# An antibody Fv against ribosomal protein bL28

A surface that mixes carboxylates with exposed hydrophobic side chains poses an awkward problem: a binder must cover the greasy parts while compensating the acids for any water it displaces. This site on large ribosomal subunit protein bL28 of Bacteroides fragilis was such a surface. Nothing was assayed; all structures and effects on binding were model predictions.

Target: MSKICQITGKKAMIGNNVSHSKRRTKRTFDLNLFNKKFYYVEQDCWISLSLCAAGLRIINKKGLDAALNDAVAKGYCDWKTIKVVG

Starting Fv: VH: EVQLVESGGGLVKPGGSLRLSCAASGFTFDYYNMHWVRQTPEKRLEWVATISWSSRLIYFPDSVKGRFTISRDNAKNSLYLQMNSLRAEDTAVYYCARGNGPKSILLLRLMSVWGQGTTVTVSS VL: DIVMTQTPLSLSVTPGQPASISCKSSQRVVDYFGYTSLNWYLQKPGQSPQLLIYYVSDRFSGVPDRFSGSGSGTDFTLKISRVEAEDVGVYYCMQETESSDTFGGGTKVEIK

Numbering runs sequentially along each chain, and binder residues are marked VH or VL. Initially, CDR-H2 surrounded target Asp44, CDR-H3 lay against target Tyr40, Cys45, Trp79 and Val84, and CDR-L1 also reached Trp79. Each design was built on the best so far, the parent.

## The heavy-chain loops around target Asp44 and Val84

The VH Trp53→Ser + Lys103→Pro design outperformed the starting Fv in predicted binding and became the parent. VH Ser53 gave up the indole's packing on target Asp44 but still hydrogen-bonded to that residue. Where VH Lys103 had only grazed the target, Pro103 formed a main-chain hydrogen bond with target Val84. Proline may have steadied the loop, though neither replacement was tested alone.

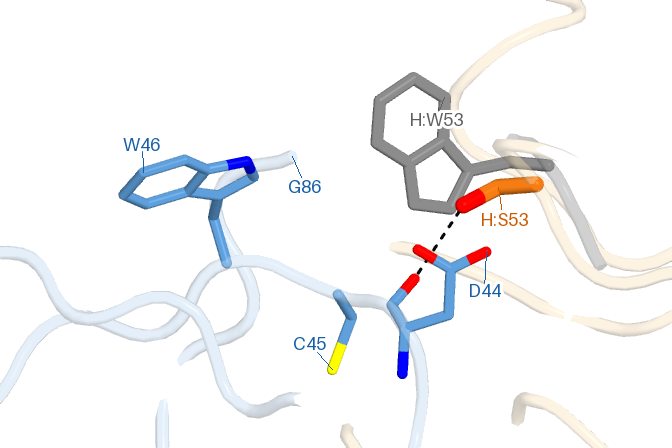
VH Trp53→Ser, with the old side chain gray, the new one orange, and target Asp44, Cys45, Trp46 and Gly86 blue. Each close-up shows one of several predicted models, with close polar atoms joined by dashes; the description keeps to bonds found in a majority of the models.

What VH Ser52→Val did was sharply reduce predicted binding. The serine had nestled against target Asp44 and hydrogen-bonded to it, whereas the variant could not be placed reliably. Valine has no hydroxyl to offer a carboxylate, and its branching probably added crowding.

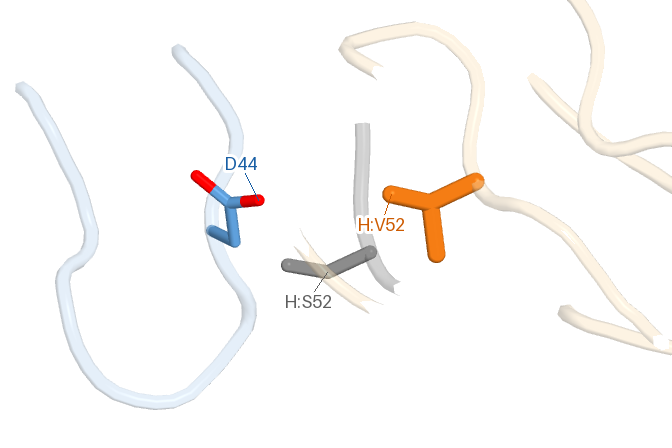
VH Ser52→Val beside target Asp44.

The VH Ser53→Phe + Ser54→Lys design gained predicted affinity and was carried forward. VH Phe53 traded hydrogen bonds to target Asp44 for packing on target Cys45, Val84 and Gly86. VH Lys54 lost the serine's side-chain bond to Asp44 but kept the backbone one, and brought positive charge near the acid. Either packing or charge could have accounted for this gain.

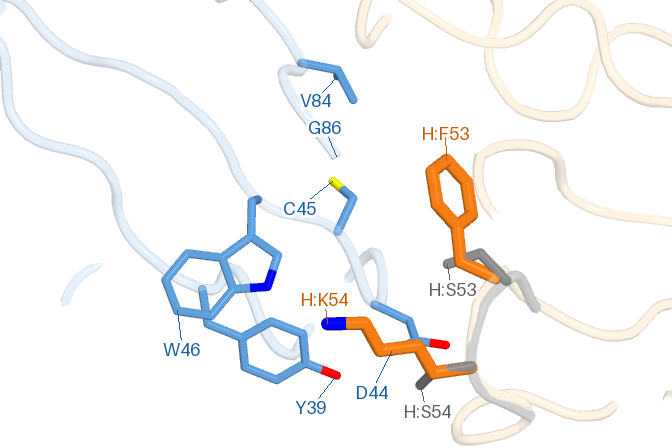
VH Ser53→Phe + Ser54→Lys among target Tyr39, Asp44, Cys45, Val84 and Gly86.

With VH Phe53→Tyr + Leu108→Asp, modelled binding fell far below the parent's. Both original side chains had touched target Val84, and no dependable complex emerged without them. A carboxylate against valine seemed the likelier liability, but the added phenolic hydroxyl could not be excluded.

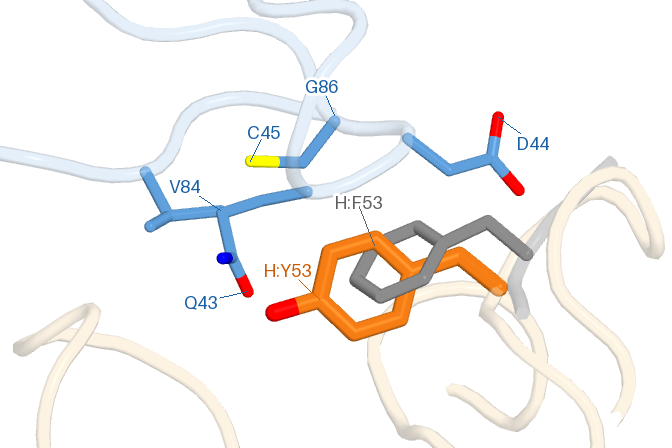
VH Phe53→Tyr near target Cys45, Val84 and Gly86.

## The light chain and its heavy-chain neighbours

The computed effect of VL Tyr32→Lys + Tyr35→Asn was a large loss of binding. VL Tyr32 had contacted target Glu42 and hydrogen-bonded to Asp65, while VL Tyr35 had bonded to target Asp78 and leaned on Trp79. The new geometry was uncertain, but presumably these polar substitutes could not reproduce tyrosine's combination of ring and hydroxyl.

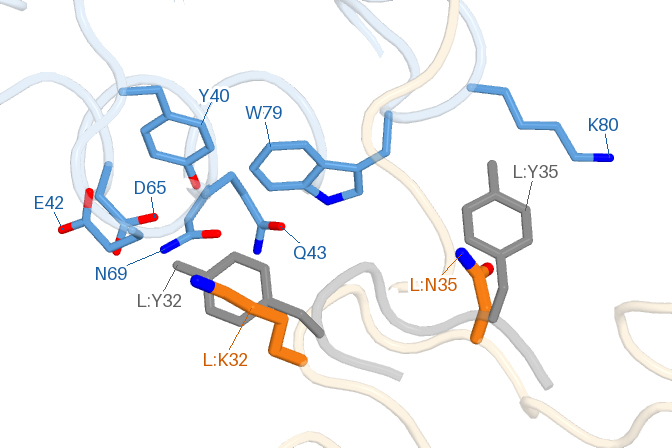
VL Tyr32→Lys + Tyr35→Asn with target Glu42, Asp65 and Trp79.

The VH Phe53→Ser + VL Glu98→Arg design roughly kept its predicted affinity, so the parent stayed. VH Ser53 exchanged the ring's packing for a hydrogen bond to the backbone of target Asp44, and VH Leu108 lost touch with target Val84. Neither residue at VL position 98 made a persistent target contact. The two replacements could have been neutral or have cancelled out.

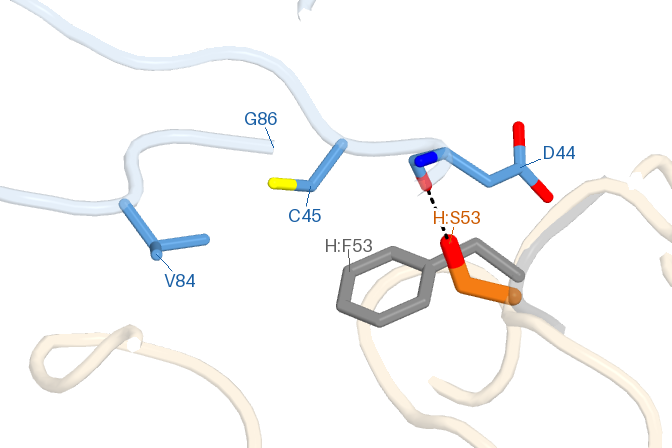
VH Phe53→Ser with target Asp44, Cys45, Val84 and Gly86.

VH Arg56→Lys + VL Phe33→Leu underperformed the parent by a wide margin in predicted binding. VH Arg56 had rested on target Asp44 and bonded to it through the main chain; VL Phe33 had covered target Gln43 and Trp79. Preserving charge and hydrophobicity was apparently insufficient, although without a trustworthy structure the cause remained open.

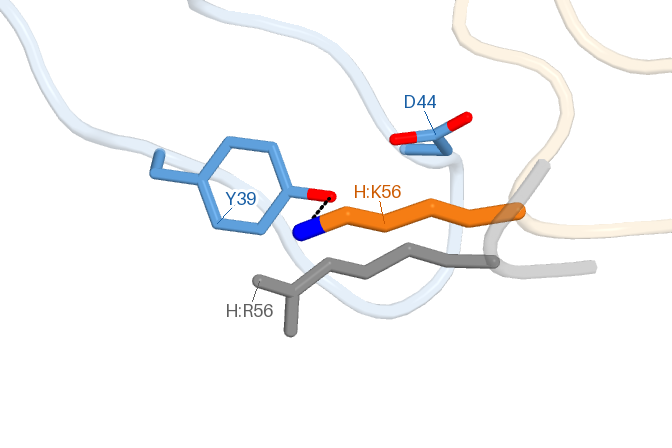
VH Arg56→Lys beside target Tyr39 and Asp44.

## The patch around target Trp79

What VH Lys54→Arg + Ile105→Tyr did, basically, was cut modelled binding severely. VH Lys54 had made a backbone bond to target Asp44, and VH Ile105 had fitted among target Tyr40, Gln43, Trp79, Ile82 and Val84. The variant found no convincing placement. Since arginine preserved the charge, an oversized tyrosine in that niche was the more plausible cause.

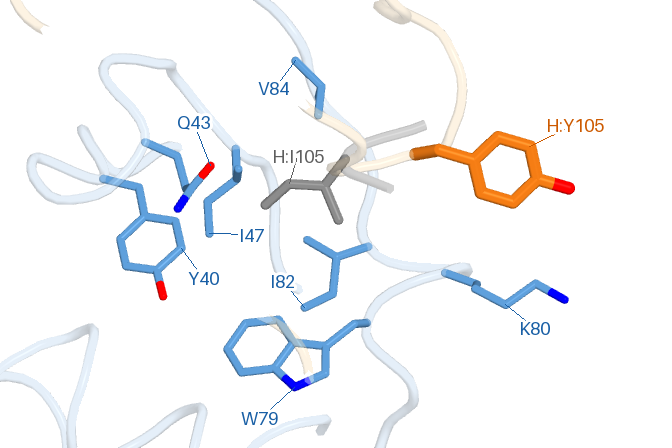
VH Ile105→Tyr among target Tyr40, Gln43, Trp79, Ile82 and Val84.

The VL Tyr32→Arg + Phe33→Val design lost a great deal of predicted affinity. It removed one ring that had reached target Glu42 and Asp65 and another that had lain on target Gln43 and Trp79. New contacts could not be assigned with confidence, but the result again suggested that CDR-L1 relied on aromatic surface.

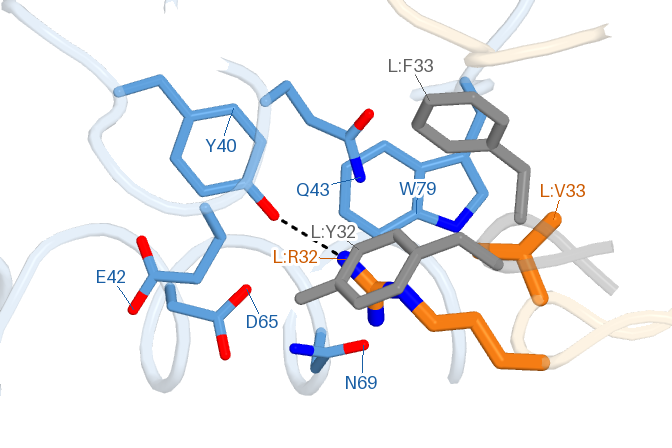
VL Tyr32→Arg + Phe33→Val near target Glu42, Gln43, Asp65 and Trp79.

## The CDR-H2 turn

VH Phe53→Ser alone surpassed the parent in computed binding and took its place. The ring's contacts gave way to a hydrogen bond with the backbone of target Asp44, while VH Lys54 settled against that aspartate and VH Leu108 reached target Cys45. This design differed from the first parent carrying VH Ser53 only by Lys54, so the lysine evidently explained the earlier paired gain. It also implied that VL Glu98→Arg had carried a cost, which direct contacts did not explain.

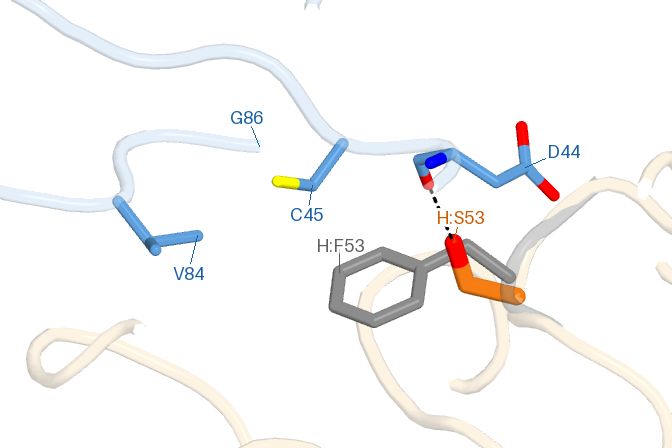
VH Phe53→Ser beside target Asp44, Cys45, Val84 and Gly86.

The predicted effect of VH Lys54→Glu was to weaken binding greatly. Glutamate retained both the backbone bond and the packing with target Asp44, and VH Arg56 even gained a hydrogen bond to target Tyr39. With no contact lost, the natural inference was electrostatic: attraction to Asp44 had become repulsion.

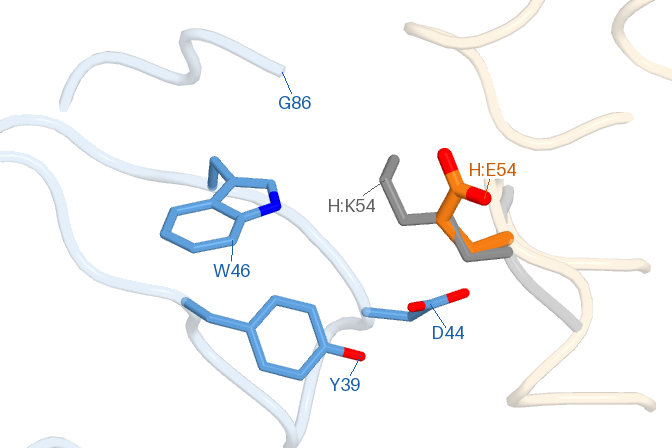
VH Lys54→Glu with target Tyr39, Asp44 and Trp46.

The VH Ser52→Phe + VL Phe33→Pro design suffered a large drop in modelled affinity. VH Phe52 lay against target Gln43 and Asp44 but lacked the serine's hydrogen bond. VL Pro33 kept contact with target Trp79 but not Gln43, and VL Tyr32 shifted from target Asp65 to Gln43 and Trp79. Either disturbance could have been costly.

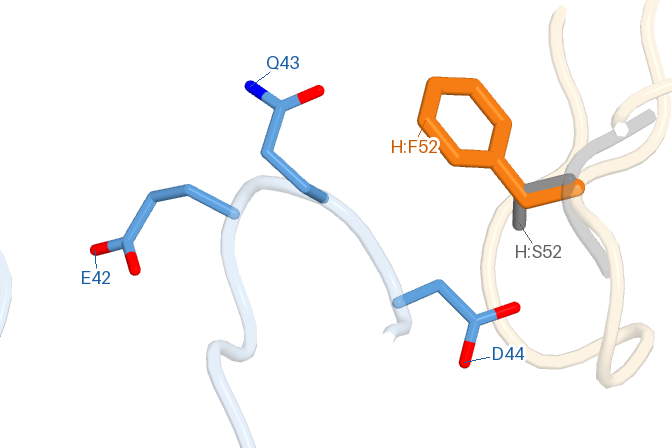
VH Ser52→Phe near target Glu42, Gln43 and Asp44.

Predicted binding of VH Lys54→Met + Leu106→Lys fell well short of the parent's, another large loss. VH Met54 kept the contacts with target Asp44 and added target Tyr39, Cys45 and Trp46, but had no charge. VH Lys106 lost the leucine's contact with target Trp79 while remaining beside target Lys80, a like charge. The extra packing apparently could not offset one or both changes.

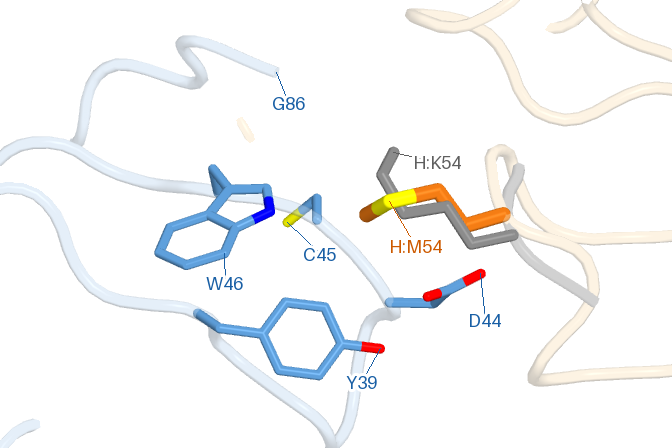
VH Lys54→Met among target Tyr39, Asp44, Cys45 and Trp46.

What VH Ser52→Met + Ser104→Ile did was lower computed binding steeply. VH position 104 only brushed the target before and after. VH Met52 touched target Gln43 and Asp44 without hydrogen bonding, so suspicion fell on the missing hydroxyl, as with valine and phenylalanine there.

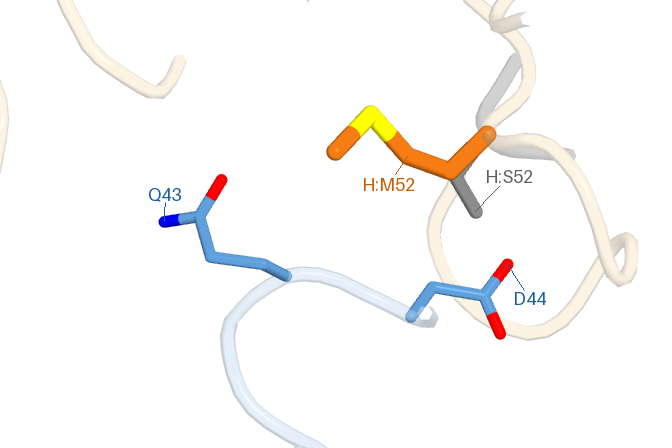
VH Ser52→Met beside target Gln43 and Asp44.

The VH Ser55→Lys + Arg56→Val design lost predicted affinity, though less drastically. Both positions kept their backbone bonds to target Asp44, but VH Val56 no longer reached target Tyr39 and Val41 as arginine had. That lost reach may have mattered, and an adjacent lysine did not rescue the design.

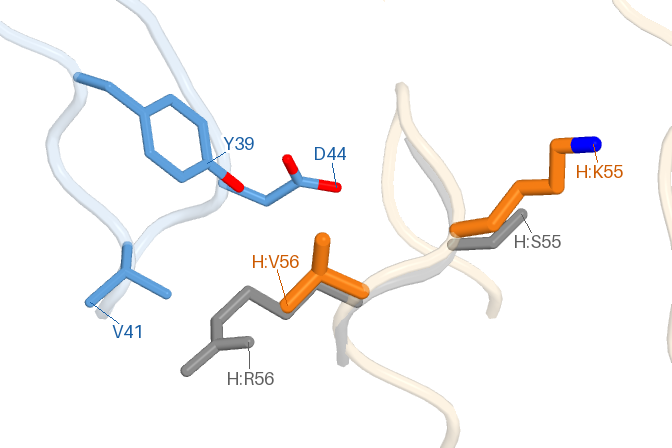
VH Ser55→Lys + Arg56→Val with target Tyr39, Val41 and Asp44.

## The whole interface

The best design overall carried VH Trp53→Ser + Ser54→Lys + Lys103→Pro. Its interface was confidently modelled, and its predicted binding was far better than the starting Fv's.

Its sequence: VH: EVQLVESGGGLVKPGGSLRLSCAASGFTFDYYNMHWVRQTPEKRLEWVATISSKSRLIYFPDSVKGRFTISRDNAKNSLYLQMNSLRAEDTAVYYCARGNGPPSILLLRLMSVWGQGTTVTVSS VL: DIVMTQTPLSLSVTPGQPASISCKSSQRVVDYFGYTSLNWYLQKPGQSPQLLIYYVSDRFSGVPDRFSGSGSGTDFTLKISRVEAEDVGVYYCMQETESSDTFGGGTKVEIK

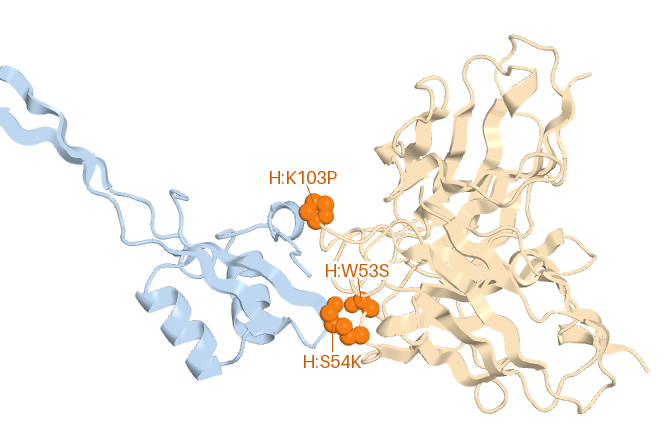
The final complex, with the target pale blue, the binder pale orange, and side chains differing from the start as orange spheres.

The predictions favored a CDR-H2 turn that cradled target Asp44 in hydrogen bonds, with serines at VH 52 and 53, a positive lysine at VH 54 and a long arginine at VH 56. In CDR-H3, they favored VH Pro103 pairing with the backbone of target Val84, and aliphatic VH Ile105, Leu106 and Leu108 over the patch spanning target Trp79 and Val84. Aromatic VL Tyr32, Phe33 and Tyr35 completed the interface at target Asp65, Asp78 and Trp79.

The clearest things to avoid were replacing the small hydroxyl side chain at VH 52 and placing an acid at VH 54. Paired replacements argued, less directly, against charge or extra bulk at the aliphatic CDR-H3 positions and against removing the CDR-L1 rings.